# Fitting a helical minibinder to a rhodanese domain

The site on this rhodanese domain-containing protein from Pseudomonadota posed a problem of mixed chemistry. A helix presented phenylalanine rings and a glycine beside charged side chains of opposite sign, and the adjoining loop placed acidic residues near a proline and a methionine. A binder had to cover the nonpolar surfaces while leaving the charges with either a partner or access to water.

Target sequence: MGFKALLGRANTEIETISVDDAKDHLASKDVLFIDVRETQEVQNTGGLPGHVHVPRGFLEFIADPESPMHKPELSSGKRLVLYCASGGRSALAAKTLQDMGITDVCHIAGGYTAWVESGGPTE

Starting sequence of the 67-residue minibinder: SRSEKLVEQIMDLLRELTDNPFRLRKFRRAFQSLAKQGEGEMLRKLLEYFRRRVARKRAREAQEGHQ

A model of the two together, with the target as the first chain:
């Protein structure tokens, strides 16, 4: 199964939210923003306020409580709001988490690019 | 190098868990990145984690084949 087929399947099964919806979550204690970009991308641009960095290559191992890479924030019960640069990687990441049984997840349409273009705060 | 050997050991185990070439390439790049960063201790922990996962899969397959 190639990348385009995986993305198409993910887009039909995963909740996508707008940048405006994501901005409504900035003050929420019930939401955790997850940046799935590579380390260099985040270092170059910053990310959403309060984000947890989970590079997509390690996603399964960071999310699995049995893994030595696990981040307990992902098991906190908060809604996980994923984003990448433009939305493709984060859709696949959200589907991966859903397949692992982590179902209170969504991702941001247009990703970090759309967030910045809309004037969203960064850190 | 020793970290490169760990990556290959992990990849050998991972091939028992999935034959999806997209996932295998993604994981290889991730583990190679850890090796380049000098994260040998994390690679050892991941090797043990994957040994456990493969052992569980082999046990499950033996039970299913017995039925």
């Amino acid at each position: 199964m190639g990348f385009k087929a995986l993305l198409g399947r993910a887009n039909t099964e995963i909740e996508t939210i707008s940048v405006d919806d994501a901005k409504d979550h900035l003050a929420s204690k019930d939401v955790l923003f997850i940046d799935v970009r590579e380390t260099q991308e985040v270092q170059n641009t910053g990310g959403l306020p309060g984000h947890v960095h989970v590079p997509r290559g390690f996603l399964e191992f960071i999310a699995d409580p049995e893994s030595p890479m696990h981040k307990p924030e992902l098991s906190s019960g908060k809604r996980l709001v994923l984003y990448c640069a433009s939305g493709g990687r984060s859709a696949l990441a959200a589907k991966t988490l859903q397949d692992m049984g982590i179902t209170d997840v969504c991702h941001i349409a247009g990703g970090y690019t759309a967030w910045v273009e809309s004037g969203g705060p960064t850190e | 190098s020793r970290s490169e050997k760990l990556v290959e050991q992990i990849m050998d185990l991972l091939r028992e868990l999935t034959d999806n070439p997209f996932r295998l390439r993604k994981f290889r790049r991730a583990f190679q990145s850890l090796a380049k960063q000098g994260e040998g201790e994390m690679l050892r922990k991941l090797l043990e984690y994957f040994r456990r996962r493969v052992a569980r899969k082999r046990a499950r397959e033996a039970q299913e084949g017995h039925q």

All structures and binding effects here were computed from predicted complexes, and none was measured.

In the starting model, the binder's second helix lay against the target helix around G57, F58, E60 and F61, while its third helix mainly covered the target loop from D64 to M69. Each step made one replacement in the parent sequence, meaning the best design up to that point.

## Target F61, its neighbor E60 and the loop

Step 1 introduced L46W in the binder's third helix, and the variant was predicted to fall far short of the parent sequence in binding. The leucine had rested against target P68 and M69. With tryptophan, the binder could not be placed reliably, so there were no new contacts to interpret. The large, rigid indole may have needed more room than the loop offered. Leucine was retained.

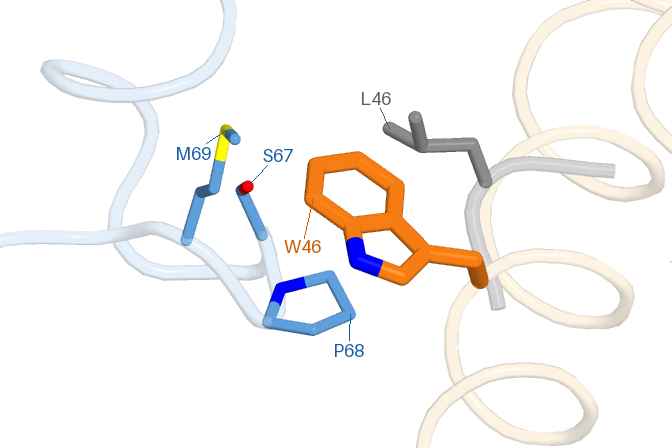
Binder replacement L46W beside target S67, P68 and M69, with the old side chain in gray, the new one in orange and target residues in blue. In every panel, a dashed line is a polar contact in that particular model; a bond that most other predictions lack is treated as absent in the text.

With F27Y in the binder's second helix, step 2 tightened the predicted grip on the target. The phenylalanine had lain against target E60 and F61, and tyrosine preserved that packing while adding a hydrogen bond to E60. Elsewhere, binder F31 gained contact with target F58, and binder R23 lost its salt bridge to E60. A ring tipped with a hydroxyl plausibly suited this boundary between an aromatic surface and an acid. F27Y entered the parent sequence.

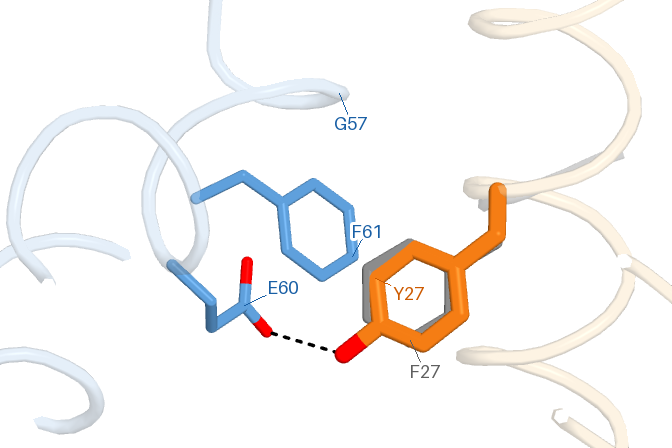
Binder replacement F27Y with target G57, E60 and F61.

The effect of binder L46I in step 3 was a large drop in predicted target engagement. Where leucine had met target P68 and M69, the isoleucine variant gave no dependable bound arrangement. These side chains are the same size, so bulk could not be the whole explanation at this position. Isoleucine branches next to the backbone, which may have made it a poor shape for the space. The replacement was discarded.

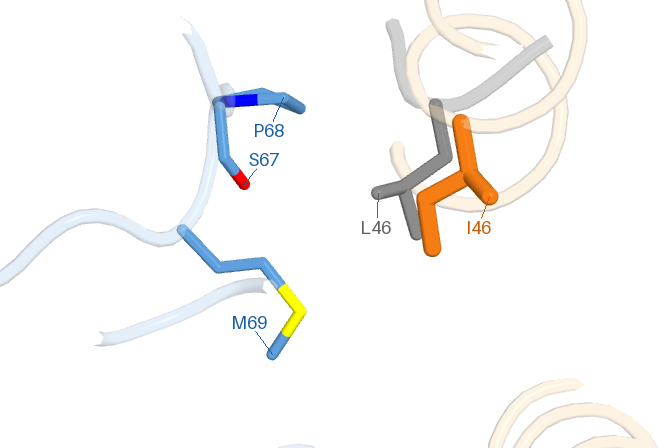
Binder replacement L46I beside target S67, P68 and M69.

Step 4 produced the binder variant L46M, which was expected to bind far more tightly than the parent sequence. Methionine kept the leucine's contacts with target P68 and M69 and also reached target F61, joining the loop and helix portions of the site. Its flexible, unbranched chain probably fitted a space that neither tryptophan nor isoleucine could follow. L46M was carried forward alongside F27Y.

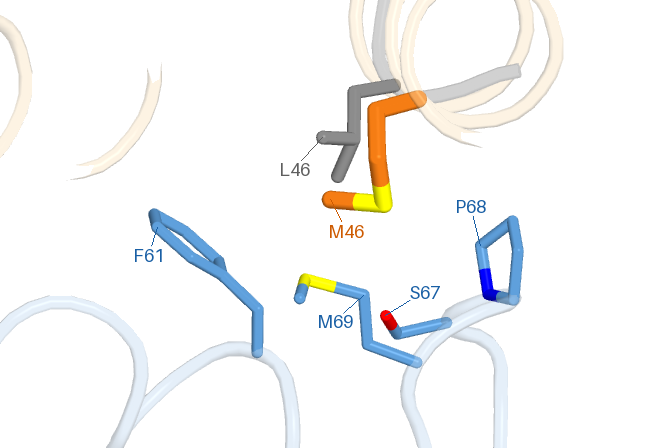
Binder replacement L46M with target F61, S67, P68 and M69.

## The G57 and F58 surface and the margin of F61

In step 5, with A30G in the binder's second helix, predicted binding suffered. The alanine had sat against target G57 and F58, whereas glycine only grazed F58. Removing the methyl group likely left a small gap, and glycine also tends to destabilize helices. Alanine stayed.

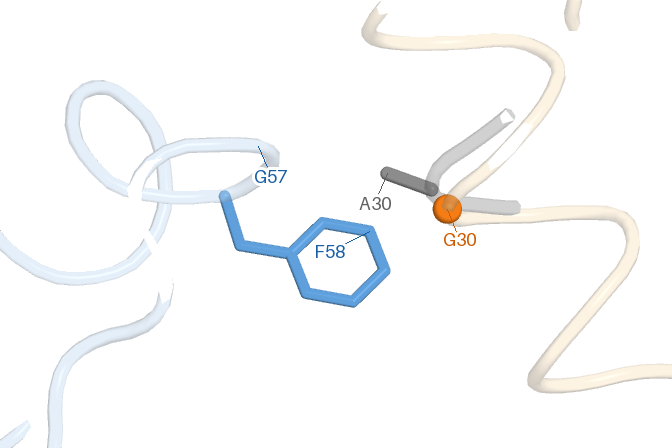
Binder replacement A30G opposite target G57 and F58.

The binder carrying A30L, in step 6, was predicted to underperform the parent sequence by a wide margin. Leucine contacted target G57 and F58 just as alanine had, but binder K26 lost contact with target R56 and G57, while binder Y49 gained contact with target F61. The larger side chain may have propped the helices apart near K26. It was not adopted.

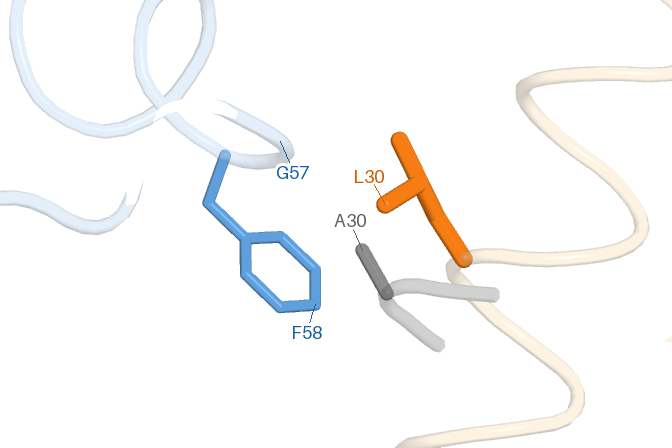
Binder replacement A30L opposite target G57 and F58.

Step 7 placed A30W in the binder, and its modelled grip loosened greatly. Tryptophan lay against target F58 and M69 instead of G57 and F58, and the binder shifted on the target. Binder K26 left target R56 and G57 for a salt bridge with target E38, and binder Y27 gained contact with F58 and a hydrogen bond to the G57 backbone. These interactions apparently did not make up for the loss of the original fit, and the variant was dropped.

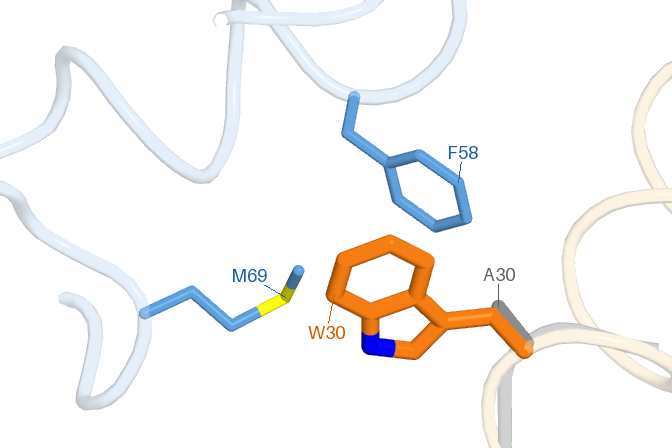
Binder replacement A30W with target F58 and M69, the old binder superimposed on the new pose.

Step 8 made R53L in the binder's third helix, leaving predicted engagement comparable to that of the parent sequence. The arginine had only brushed target F61, and leucine found no consistent contact with the target. The position seemed too peripheral for a nonpolar side chain to bury useful surface, and the parent sequence kept its arginine.

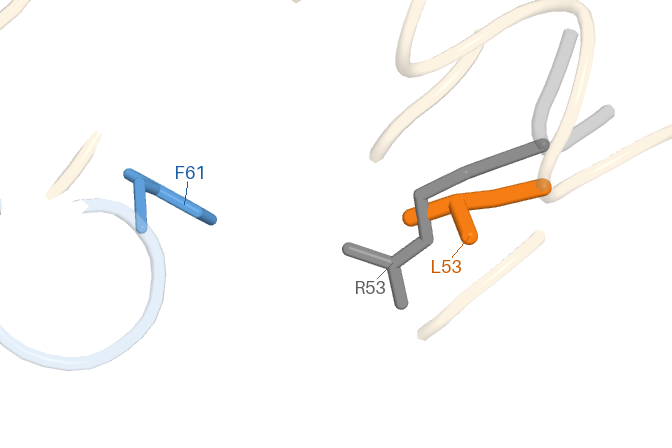
Binder replacement R53L near target F61.

The binder variant A30T of step 9 was expected to bind much more weakly than the parent sequence. Threonine maintained alanine's contacts with target G57 and F58 and added a hydrogen bond to the G57 backbone, but binder F31 lost contact with F58. Even this modest, branched side chain may have crowded the surrounding packing at a cost greater than the hydrogen bond could repay. It was set aside.

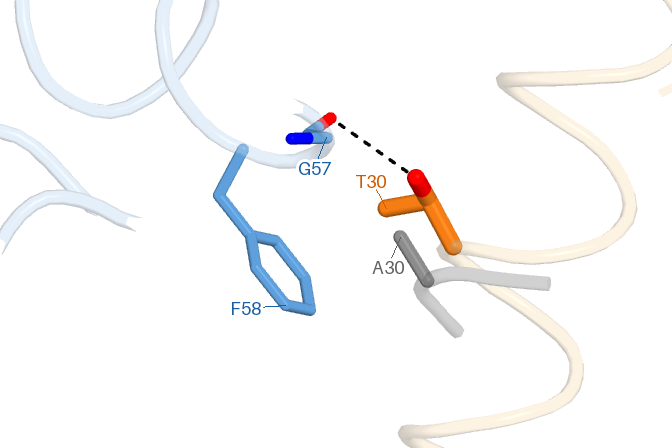
Binder replacement A30T opposite target G57 and F58.

With binder A30Y in step 10, computed binding suffered severely. Tyrosine retained the contact with target F58 but not the one with G57. Binder K26 lost its packing against target R56 and G57 and its salt bridge to target E60, while binder R23 paired with E60 and came near the positive charge of target R56. Together with the other replacements at position 30, this suggested a close approach over the target's glycine, with room for a methyl group and little more. Alanine was kept.

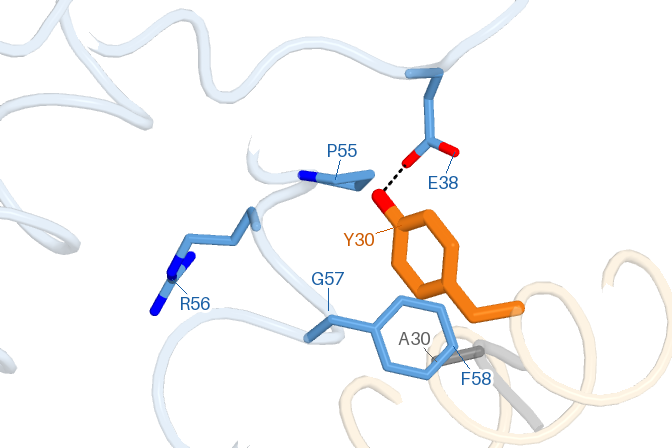
Binder replacement A30Y with target E38, P55, R56, G57 and F58.

## The charged edge at target R56 and E60

In step 11, the binder carrying Y27M was predicted to bind far less well than the parent sequence. Methionine still touched target F61, but gave up both the tyrosine's packing against target E60 and its hydrogen bond to that residue. A new contact between binder F22 and target F3 evidently did not compensate. Since phenylalanine had also covered both E60 and F61, the ring probably supplied the breadth needed here, with the hydroxyl adding a further benefit. Tyrosine remained.

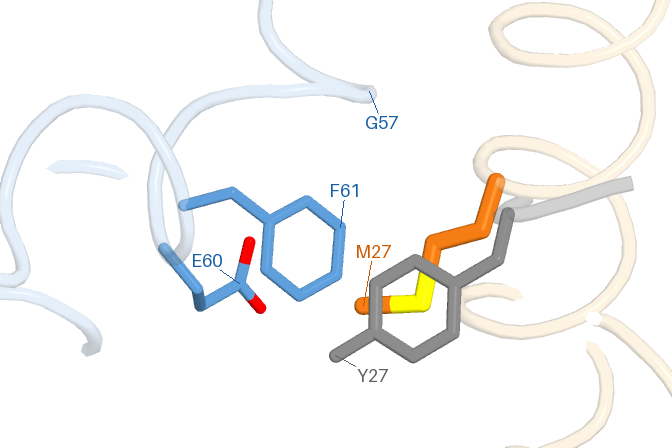
Binder replacement Y27M with target G57, E60 and F61.

Step 12 introduced K26Q in the binder's second helix, and the predicted grip neither tightened nor loosened appreciably. The lysine had occupied a conflicted position, packing against target R56 and G57 and pairing with target E60 while holding its positive charge near that of R56. Glutamine removed both the attraction and the repulsion, and made only glancing contact with R56 and G57. Binder R23 took up a salt bridge with E60 and a hydrogen bond to target T96, though it too approached target R56. The gains and losses seemed to cancel, and the parent sequence was unchanged.

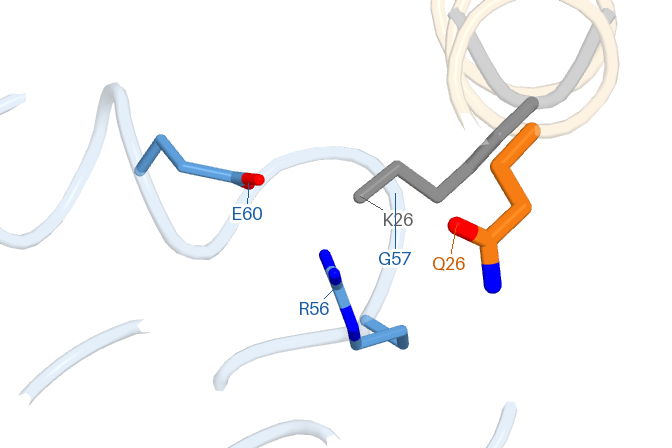
Binder replacement K26Q with target R56, G57 and E60.

## Around the ring of target F58

The effect of binder F31V in step 13 was a steep reduction in predicted engagement. From the second helix, the phenylalanine had reached both target F58 and F61, whereas valine made no sustained contact with the target. It was probably too short, leaving a hollow in the aromatic center of the interface. The replacement was rejected.

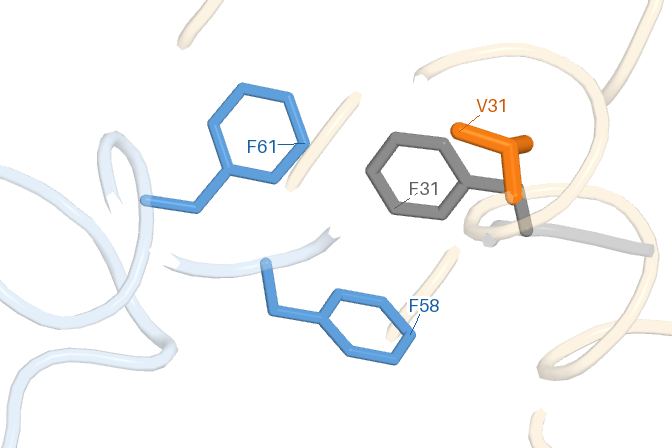
Binder replacement F31V with target F58 and F61.

Step 14 made L34V about a turn farther along the same binder helix, and this variant was expected to bind far more weakly than the parent sequence. Leucine and valine both lay against target F58, so the contacts did not explain the result. Valine's shorter reach or its lower preference for helices could have contributed. Leucine stayed.

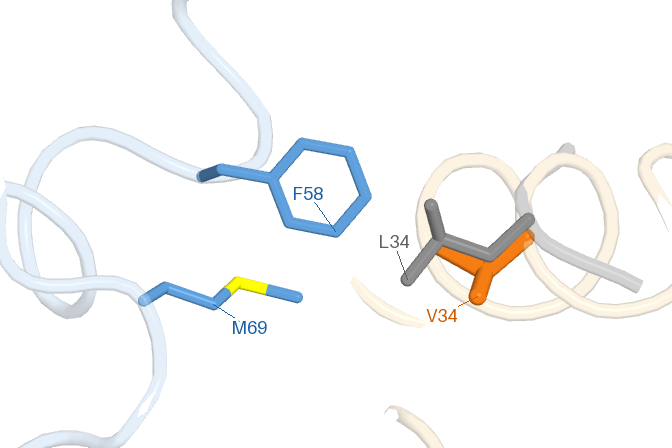
Binder replacement L34V with target F58 and M69.

## Along the target helix from R56 to F61

With binder K26M in step 15, predicted binding improved. Methionine preserved the lysine's packing against target R56 and G57 without placing a positive charge beside the arginine. The lysine's salt bridge to target E60 was lost, but binder R23 formed one instead, again near target R56. Glutamine had also removed the charge and brought in R23 without a net gain, so the advantage likely came from being neutral while still packing closely. K26M joined the parent sequence.

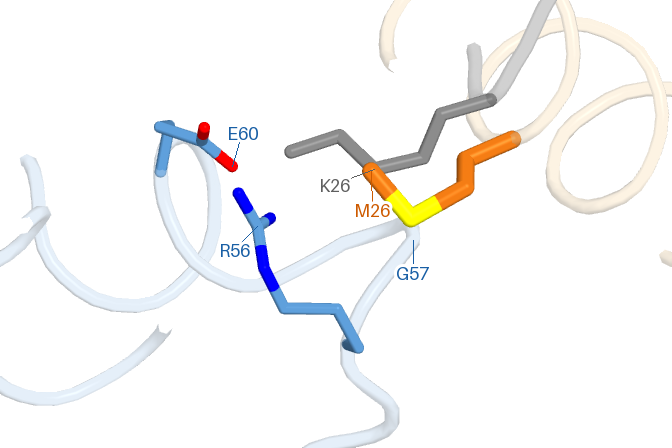
Binder replacement K26M with target R56, G57 and E60.

Step 16 repeated A30L in the binder that now carried M26, and it was predicted to trail the parent sequence by a long way. Leucine again matched alanine's contacts with target G57 and F58. However, binder M26 lost contact with target R56, and binder Y27 lost both its packing and its hydrogen bond with target E60. As in step 6, extra bulk at position 30 appeared to lift neighboring residues off the target. Alanine was retained.

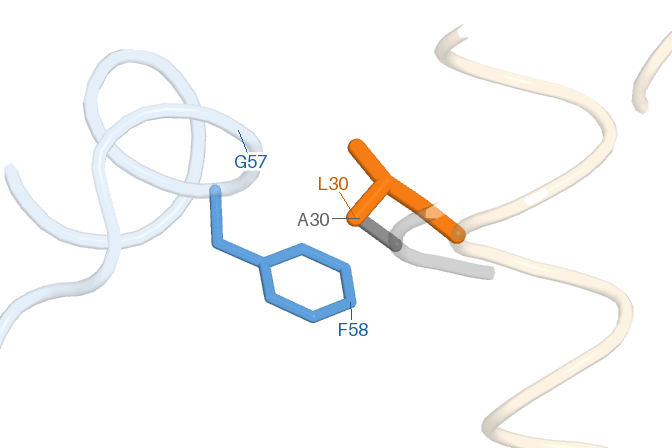
Binder replacement A30L beside target G57 and F58.

In step 17, binder F31N loosened the modelled grip sharply. Asparagine only skimmed target F58, where phenylalanine had covered both F58 and F61, and a salt bridge between binder R53 and target D64 also disappeared. A small polar residue and a small nonpolar one had now both fared poorly here, which suggested that the ring's size and reach mattered. Phenylalanine was kept.

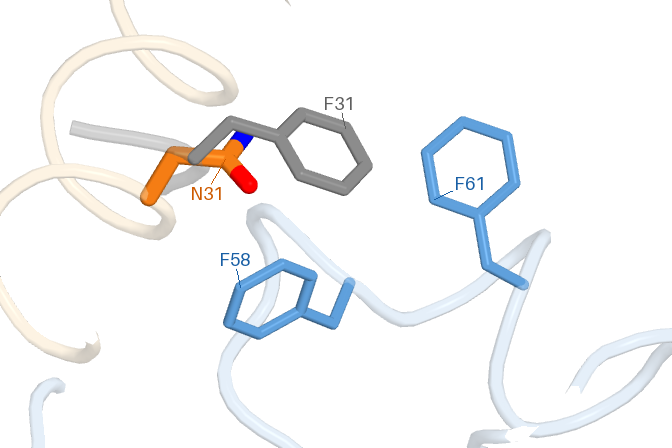
Binder replacement F31N with target F58 and F61.

## The interface as a whole

The best design was the one produced in step 15. It combined F27Y, L46M and K26M, and was predicted to bind far better than the starting design, with a confidently modelled interface.

Final sequence: SRSEKLVEQIMDLLRELTDNPFRLRMYRRAFQSLAKQGEGEMLRKMLEYFRRRVARKRAREAQEGHQ

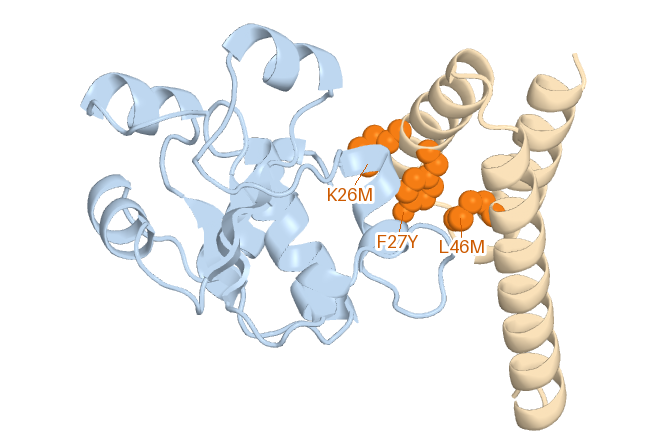
The whole final complex, with the target in pale blue, the binder in pale orange and the side chains changed by K26M, F27Y and L46M as orange spheres.

The predictions favored a closely fitted nonpolar center over target G57, F58 and F61. On the binder's second helix, that meant alanine at position 30, a large aromatic side chain at 31 and leucine rather than valine at 34. On the third helix, a flexible methionine at 46 linked target F61 to P68 and M69. At the charged edge, the preferred residues were tyrosine at binder position 27, offering both a ring and a hydrogen bond to target E60, and an uncharged methionine at 26, able to lie along target R56.

Other binder residues completed the modelled interface. M42 and K45 lay against the target loop, Y49 stretched along it and hydrogen-bonded to D64, and F50 met target F61. Binder R23, R53 and R56 formed salt bridges with target E60, D64 and E66, respectively. Of these supporting positions only 53 was varied, with little predicted effect in an earlier parent sequence, so their preferences remained open.

The predictions argued against glycine or anything larger than alanine at binder position 30, against removing the rings at 27 and 31, and against tryptophan or isoleucine at 46. An added hydrogen bond was favored when the surrounding packing survived, as with F27Y, but did not rescue replacements that disturbed it, as with A30T and A30W.